The target was a nucleotidyltransferase domain-containing protein from Bacteroidota.

Target sequence: MDTATREYLLAKKEKVSKQFKKVMQELYGERLAKVILYGSYARGDFHEESDIDFLVVLNDESINTFREVKFVNEQINKIVLEWSMAISFVPMNIKRFEKAKTPLLHFIRKEGKIL

Starting nanobody, numbered sequentially along the chain: QVQLVESGGGLVQAGGSLRLSCAASGNIYSINSMGWYRQTPGSQRELVATIESKGGSLAGNTNYVDSVKGRFTISGDNAKNTVYLQMSSLKPEDTAVYYCNLLFLRVAVFRFTLYWGQGTQVTVSS

Here is the predicted structure of the unmutated complex.
């Protein structure tokens, strides 16, 4: 990937990340604990076809993941359509984020960026 | 896996009309949106028109770039997972490769993914 394309994608990632966080704050309010960027855009080894990976940590005691995806669906669609950039949205309650020892959370704790 | 098959492009005189079609096939559960983008050499792909899903069908909001409003109409056929772009009053500046796209939600991995067609050439001669 050439330098100009990389700089373009990095600028786009910054704008998408800011908009995504703002939208999560608007939708979730006090339920929102943090938004974490992870994956190739957090590491810097992204490609032109890479999605942007977001973990959304919620203060809830428990969550239904499919219900949360349905809840945010319309607003994430708008971001994807505006920027032509694929998004991964993973909701997780704070107890699981703090306690679980999955491969995904290993990478997020190592290289994730709190937004 | 999802496939997008585009058709209906070609050569047309200024002022003429074309109808583009794009059929989505494969494992299609959660179509969020379908639409059309266009691209000229050396430029980024430009959004032309989108139609959003509402209640599981392509019957939600439509959006158009200003340069095509009143001339282009996007519509969906939910039974066929197909979107159409009716282009009227075509101008030479509408000349481009037109790409169908599908915004798909992969629920099992919580991913909002864009799929693209191969593109169909539209050429408007003066």
């Amino acid at each position: 990937m050439d330098t100009a394309t990389r700089e373009y994608l990095l600028a786009k990632k910054e704008k998408v990340s800011k908009q995504f966080k703002k939208v999560m704050q608007e939708l979730y309010g006090e339920r929102l604990a943090k938004v974490i960027l992870y994956g190739s855009y957090a590491r810097g080894d992204f490609h032109e076809e890479s999605d942007i990976d977001f973990l959304v940590v919620l203060n809830d005691e428990s969550i239904n993941t499919f219900r949360e995806v349905k809840f945010v669906n319309e607003q994430i669609n708008k971001i994807v359509l505006e920027w032509s950039m694929a998004i991964s949205f993973v909701p997780m309650n704070i107890k699981r984020f703090e306690k679980a020892k999955t491969p995904l959370l290993h990478f997020i704790r190592k290289e994730g960026k709190i937004l | 896996q999802v496939q997008l098959v585009e058709s209906g492009g070609g050569l047309v005189q200024a002022g003429g009309s074309l109808r583009l079609s794009c059929a989505a096939s494969g494992n299609i559960y959660s179509i969020n949106s379908m639409g059309w983008y266009r691209q000229t050499p050396g430029s980024q792909r430009e959004l032309v028109a989108t139609i959003e899903s509402k209640g599981g069908s392509l019957a939600g909001n439509t959006n158009y770039v200003d340069s095509v409003k009143g001339r282009f109409t996007i519509s969906g056929d939910n039974a066929k997972n197909t979107v159409y772009l009716q282009m009227s009053s075509l101008k030479p500046e509408d000349t481009a490769v037109y790409y169908c796209n599908l915004l798909f939600l992969r629920v099992a991995v919580f991913r909002f993914t864009l799929y693209w067609g191969q593109g169909t050439q539209v050429t408007v001669s003066s």

All structures and outcomes here were computed, and none was measured in an experiment.

## Design 1: Thr113

The substitution p.Thr113Phe changed a residue in the binder's CDR3 loop that only grazed the target's Ala86. It was predicted to be deleterious. The variant could not be placed reliably on the target, so the reason remained unclear, and the starting nanobody stayed as the current lead.

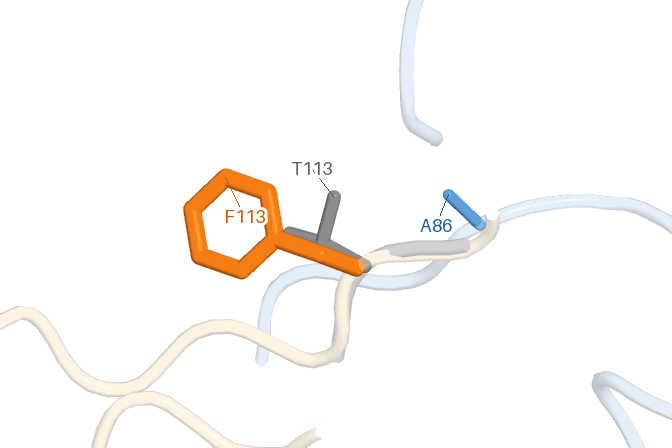
The p.Thr113Phe substitution beside Ala86, with the old side chain in gray, the new one in orange and target residues in blue. The close-ups each come from a single predicted structure, whose polar contacts are dashed; the discussion ignores those that don't recur across predictions.

## Design 2: Asn32, Glu52, Leu103 and Thr113

This design combined p.Asn32Asp in CDR1, p.Glu52Tyr in CDR2, and p.Leu103Arg and p.Thr113Phe in CDR3. Asn32 had hydrogen-bonded to the target's Asn73 and Asn77, while Glu52 sat near the target's like-charged Glu74. Leu103 had rested against the target's Asn77, Val80 and Leu81, and Thr113 skimmed its Ala86.

Computed binding went down, and no dependable pose emerged. Arginine may have been a poor match for the largely nonpolar surroundings of position 103, but the loss could not be assigned to any one substitution.

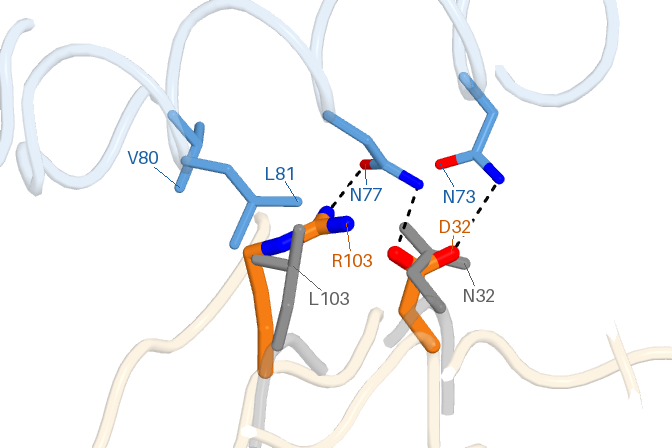
The p.Leu103Arg and p.Asn32Asp substitutions with target residues Asn73, Asn77, Val80 and Leu81.

## Design 3: Asn32

Here p.Asn32Asp appeared alone, replacing the amide that hydrogen-bonded to the target's Asn73 and Asn77. The variant was expected to be a weaker binder, and its position on the target was uncertain. Aspartate has almost the shape of asparagine, but it carries a charge and its side chain cannot donate a hydrogen bond. Either difference could have mattered.

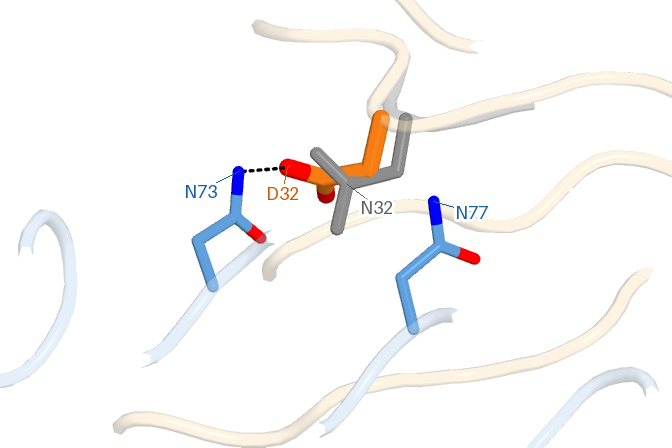
The p.Asn32Asp substitution beside the target's Asn73 and Asn77.

## Design 4: Phe112

In CDR3, p.Phe112His altered a ring that lay against the target's helical Asn73 and Ile76, on a residue whose backbone paired with the target's strand at Ile87. The change was computed to be unfavorable. No trustworthy complex was obtained, though a smaller, more polar ring would plausibly cover this surface less well.

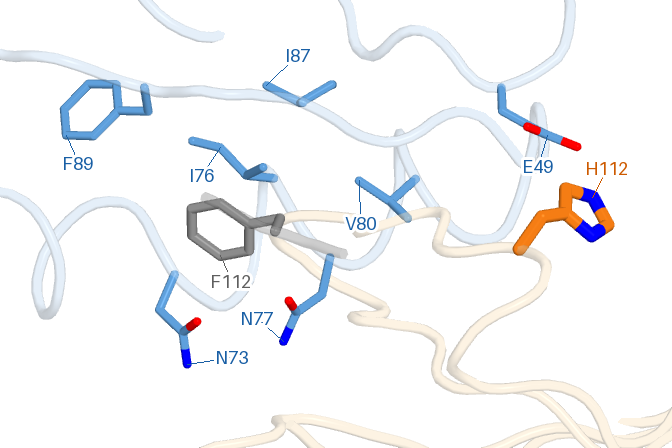
The p.Phe112His variant laid onto the earlier design's pose, near target residues including Asn73, Ile76 and Ile87.

## Design 5: Leu114

The binder's Leu114, also in CDR3, nestled against the target's Val80 and Ser84 before p.Leu114Gln. This substitution was predicted to destabilize the complex and left the binding geometry unresolved. A polar amide was probably a poor replacement for leucine next to a hydrophobic valine.

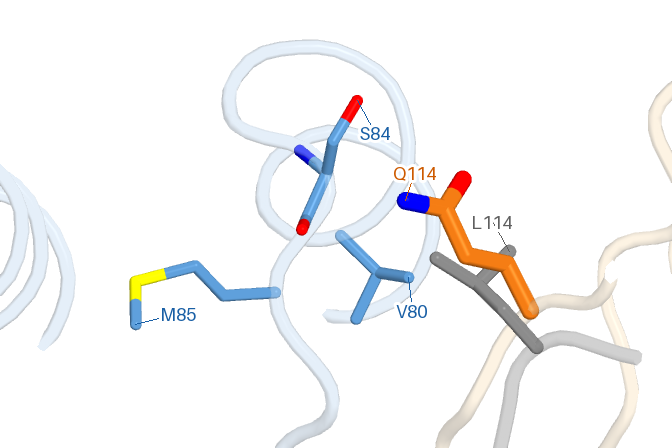
The p.Leu114Gln substitution with target residues Val80, Ser84 and Met85.

## Design 6: Thr50

With p.Thr50Tyr, an aromatic residue replaced a CDR2 threonine that only just reached the target's Leu81. Computed binding went up, and this design became the current lead. Tyr50 packed against Leu81, suggesting that the longer side chain closed a gap that threonine had left.

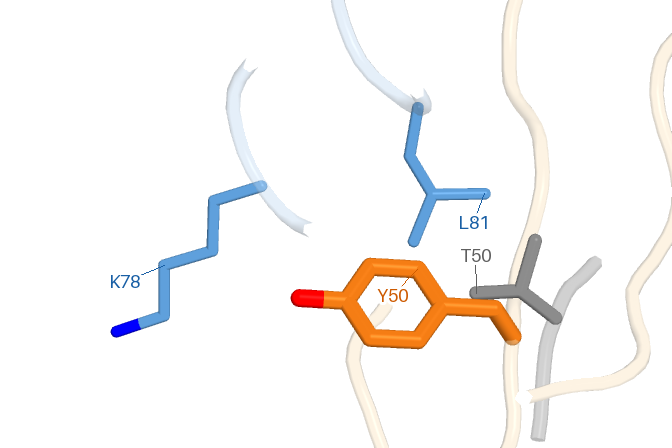
The p.Thr50Tyr substitution near the target's Lys78 and Leu81.

## Design 7: Asn32

On the Tyr50 background, p.Asn32Leu replaced the side chain that hydrogen-bonded to the target's Asn73 and Asn77. The result was expected to be a much weaker binder, with no convincing placement on the target. Leucine is close to asparagine in size but cannot form side-chain hydrogen bonds, so polar chemistry appeared to matter here.

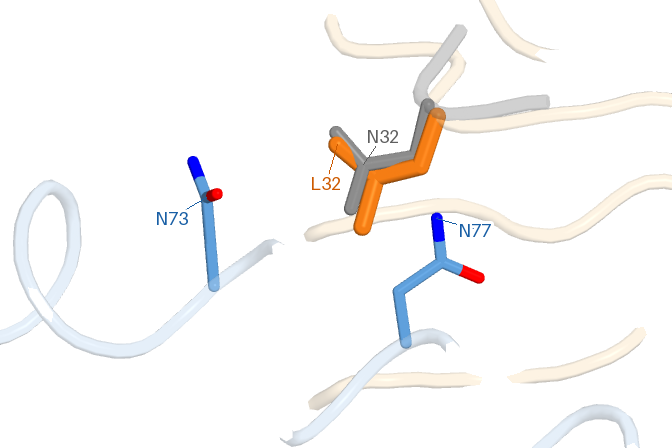
The p.Asn32Leu substitution beside the target's Asn73 and Asn77.

## Design 8: Tyr50

The substitution p.Tyr50Phe removed the hydroxyl from the ring lying against the target's Leu81. It was computed to be unfavorable, and tyrosine was retained. Phe50 still packed against Leu81, and the hydroxyl had shown no hydrogen bond to the target, so the contacts did not explain the difference.

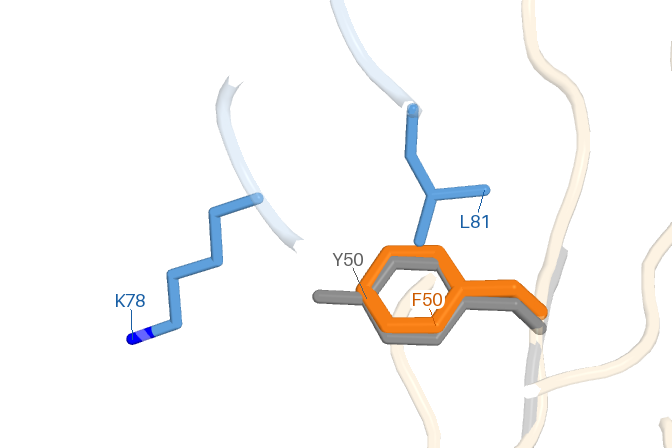
The p.Tyr50Phe substitution near the target's Lys78 and Leu81.

## Design 9: Tyr50

Next, p.Tyr50Asn exchanged the same ring, with its contact to the target's Leu81, for a short amide. This was predicted to be deleterious. Asn50 hardly reached Leu81. Elsewhere, the binder's Phe110 and Trp116 lost their respective contacts with the target's Val90 and Ser84. Reach seemed to matter at position 50, although the phenylalanine result suggested it was not the whole story.

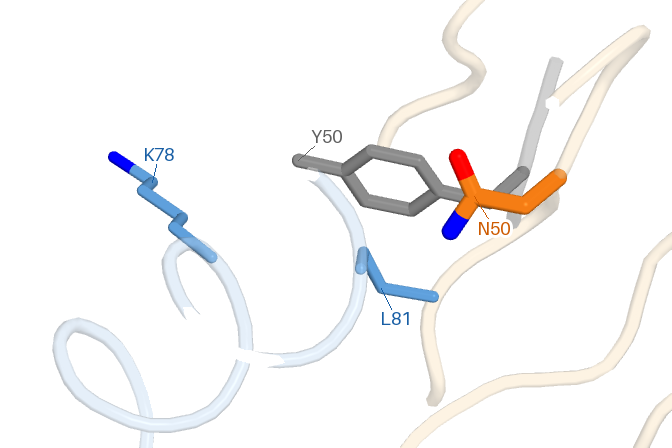
The p.Tyr50Asn substitution near the target's Lys78 and Leu81.

## Design 10: Asn32, Ser33, Leu103 and Leu114

This design brought together p.Asn32Ala, p.Ser33Met, p.Leu103Tyr and p.Leu114Phe. In the current lead, Asn32 hydrogen-bonded to the target's Asn73 and Asn77, and its CDR1 neighbor Ser33 brushed the target's Leu81. Leu103 contacted the target's Asn77, Val80 and Leu81, while Leu114 met its Val80, Ser84 and Met85.

Computed binding fell sharply, and the complex could not be modelled with confidence. Losing the amide at position 32 while enlarging nearby side chains may have both removed hydrogen bonds and crowded the interface, but this design could not separate those effects.

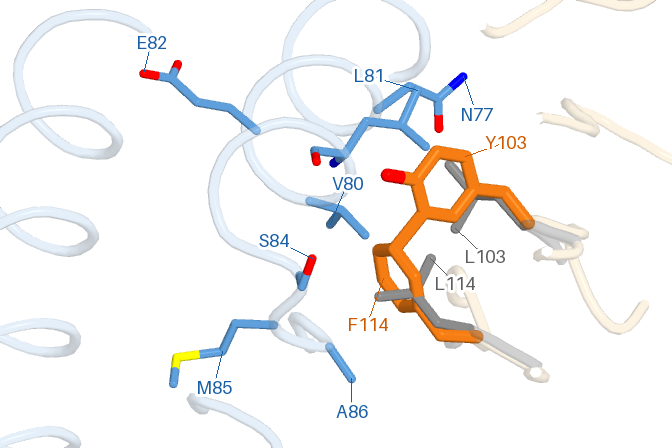
The p.Leu114Phe and p.Leu103Tyr substitutions laid onto the earlier design's pose, with target residues including Asn77, Val80, Leu81, Ser84 and Met85.

## Design 11: Leu114

Taken alone, p.Leu114Phe enlarged the side chain touching the target's Val80, Ser84 and Met85. It was predicted to destabilize the complex severely, again without a reliable pose. This substitution was therefore enough for a large predicted loss by itself. Since glutamine had also fared poorly, the site probably needed both the nonpolar character and the shape of leucine.

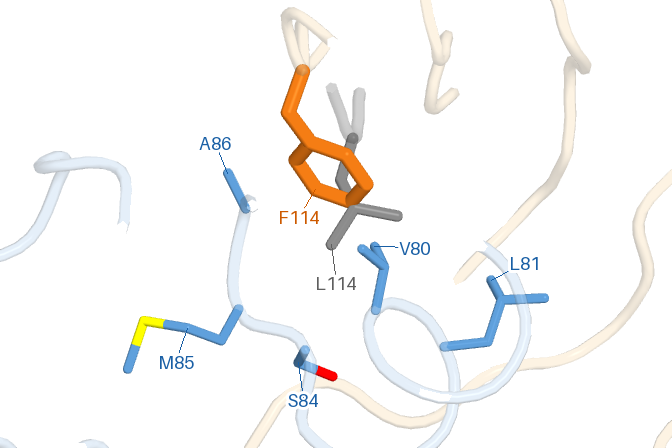
The p.Leu114Phe substitution with target residues including Val80, Ser84 and Met85.

## Design 12: Phe112

In the current lead, Phe112 lay against the target's Asn73, Ile76 and Asn77 and paired through its backbone with Ile87. With p.Phe112Lys, the nanobody was expected to be a far weaker binder. Its placement was uncertain, but a flexible, charged chain would be unlikely to reproduce the packing of a flat ring against isoleucine.

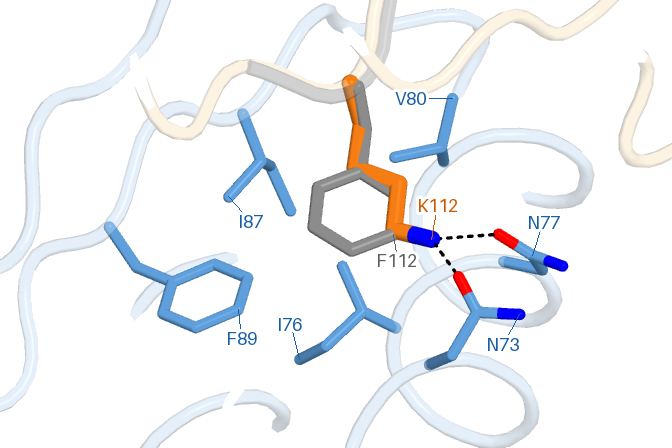
The p.Phe112Lys substitution among target residues including Asn73, Ile76, Asn77 and Ile87.

## Design 13: Phe112

The substitution p.Phe112Tyr added a hydroxyl to that ring beside the target's Asn73, Ile76 and Asn77. It was predicted to be neutral, and the current lead kept phenylalanine.

Tyr112 hydrogen-bonded to the target's Asn73, packed against Asn73, Ile76 and Val80, and preserved the backbone pairing with Ile87. However, the binder's Leu105 lost contact with the target's Val69, as did Phe110 with the target's Val90. Those losses may have offset the new hydrogen bond.

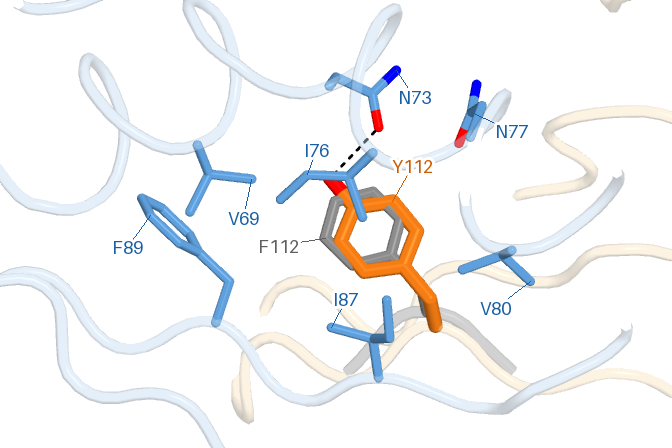
The p.Phe112Tyr substitution among target residues including Asn73, Ile76, Val80 and Ile87.

## Design 14: Asn32

With p.Asn32Gln, the side chain hydrogen-bonded to the target's Asn73 and Asn77 grew by a methylene group. The change was predicted to be beneficial and joined Tyr50 in the current lead.

Gln32 kept the same hydrogen-bond partners and still leaned on Asn77, so the contacts alone did not account for the gain. Unlike aspartate or leucine, it preserved a neutral amide, and its extra length may have allowed a more comfortable geometry.

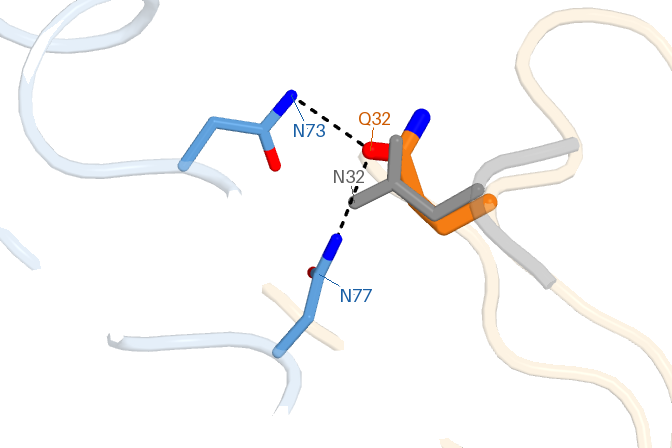
The p.Asn32Gln substitution beside the target's Asn73 and Asn77.

## Design 15: Leu105, Arg106, Val107 and Phe110

A stretch of CDR3 received p.Leu105Phe, p.Arg106Asp, p.Val107Ala and p.Phe110Leu. Leu105 had touched the target's Val69 and Val107 its Phe66, while Arg106 had no consistent partner. Phe110 had packed against the target's Thr65 and Val69 and formed a backbone hydrogen bond with its Phe89.

Together, the substitutions were predicted to stabilize the complex, and all were carried into the current lead. Phe105 rested on the target's Val69, Ala107 only grazed Phe66, and Asp106 made no lasting contact. Leu110 met the target's Thr65, Phe66 and Val90 while keeping the backbone bond to Phe89. Redistributing bulk along the loop may have improved its fit to this mostly hydrophobic patch, but no single substitution could be credited.

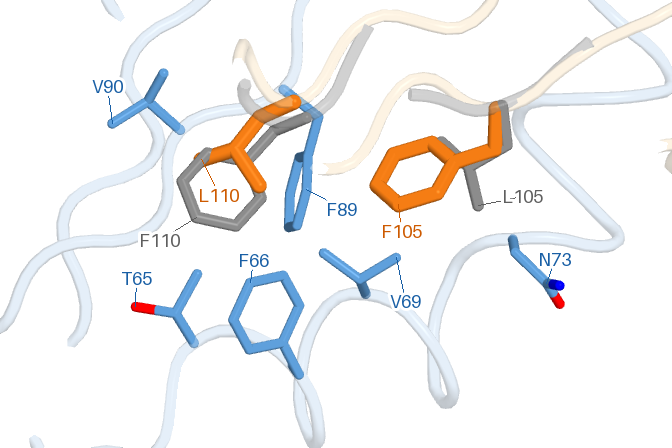
The p.Phe110Leu and p.Leu105Phe substitutions with target residues including Thr65, Phe66, Val69, Phe89 and Val90.

## Design 16: Phe104

The substitution p.Phe104Asp changed a CDR3 residue with no persistent target contact. Computed binding went down. Asp104 did not engage the target either, leaving no direct explanation at the interface. The phenylalanine may have helped support the loop's shape.

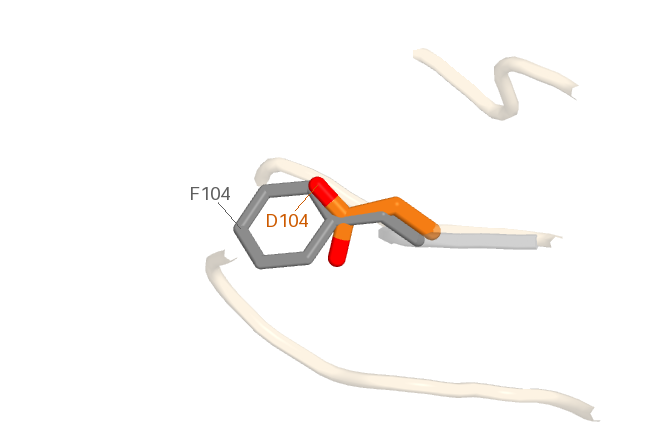
The p.Phe104Asp substitution, with no target residue close enough to be drawn.

## Design 17: Val109

In CDR3, p.Val109Met lengthened a side chain that made only glancing contact with the target's Ser88. Computed binding was essentially unchanged, and valine stayed. Met109 was just as marginal against Ser88, although the binder's Ala107 now packed against the target's Phe66. Position 109 probably lay too far toward the edge for this exchange to matter.

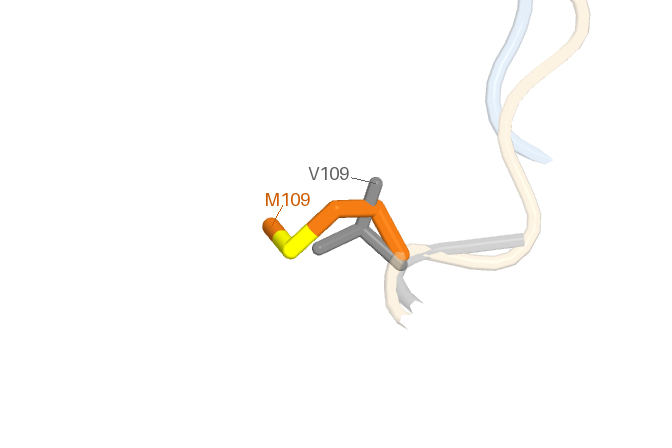
The p.Val109Met substitution, with no target residue near enough to be shown.

## Design 18: Phe112

With p.Phe112Leu, an aliphatic side chain replaced the ring lying against the target's Asn73, Ile76 and Asn77. This was computed to be strongly unfavorable.

Leu112 kept the backbone bond to the target's Ile87 and touched Ile76, Asn77 and Val80, but no longer reached Asn73. Hydrophobicity alone thus seemed insufficient. Alongside the histidine, lysine and tyrosine results, this pointed to a need for a broad, six-membered aromatic ring.

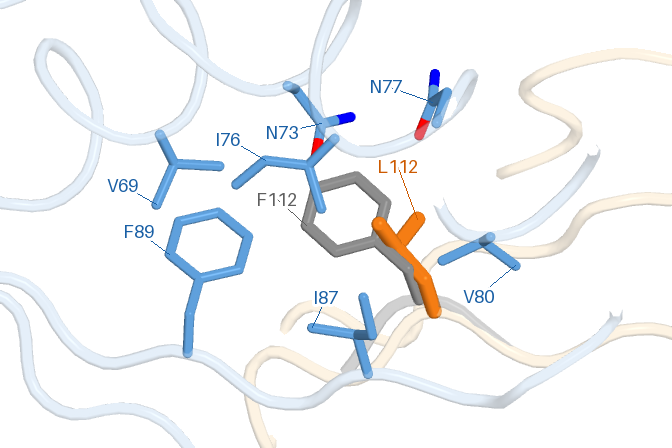
The p.Phe112Leu substitution among target residues including Asn73, Ile76, Asn77, Val80 and Ile87.

## The resulting nanobody

Design 15 was the best overall, carrying p.Asn32Gln, p.Thr50Tyr, p.Leu105Phe, p.Arg106Asp, p.Val107Ala and p.Phe110Leu. It was expected to be a much stronger binder than the starting nanobody, and its interface was modelled with confidence.

Final sequence: QVQLVESGGGLVQAGGSLRLSCAASGNIYSIQSMGWYRQTPGSQRELVAYIESKGGSLAGNTNYVDSVKGRFTISGDNAKNTVYLQMSSLKPEDTAVYYCNLLFFDAAVLRFTLYWGQGTQVTVSS

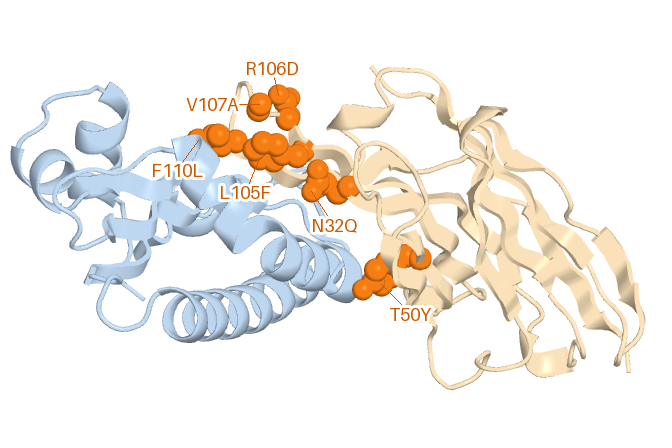
The whole final complex, with the target in pale blue, the binder in pale orange and side chains that differ from the start as orange spheres.

## What the predictions favored

The predictions favored a binder whose CDR3 paired with the target's strand at Ile87 and Phe89 while covering the neighboring helical surface from Thr65 to Leu81. On the binder, position 112 called for phenylalanine or tyrosine, position 114 for leucine against the target's Val80, and position 32 for a neutral amide, preferably glutamine, facing the target's Asn73 and Asn77. Tyrosine was the best residue tried at position 50, against the target's Leu81. Phe105 and Leu110 covered the target's hydrophobic patch around Phe66, Val69 and Val90, though they were favored only as part of a group.

Other binder contacts were retained without being tested individually. Leu103 packed against the target's Asn77, Val80 and Leu81, and Arg111 formed a salt bridge with its Asp51 and a hydrogen bond with its Ser88. In the framework, Tyr37 hydrogen-bonded to the backbone of the target's Leu81, and Gln44 rested on its Tyr8.

The predictions argued against aspartate or leucine at binder position 32, phenylalanine or short side chains at 50, histidine, lysine or leucine at 112, and glutamine or phenylalanine at 114. They also disfavored aspartate at 104 and phenylalanine at 113, so having little target contact did not make a position safe to change.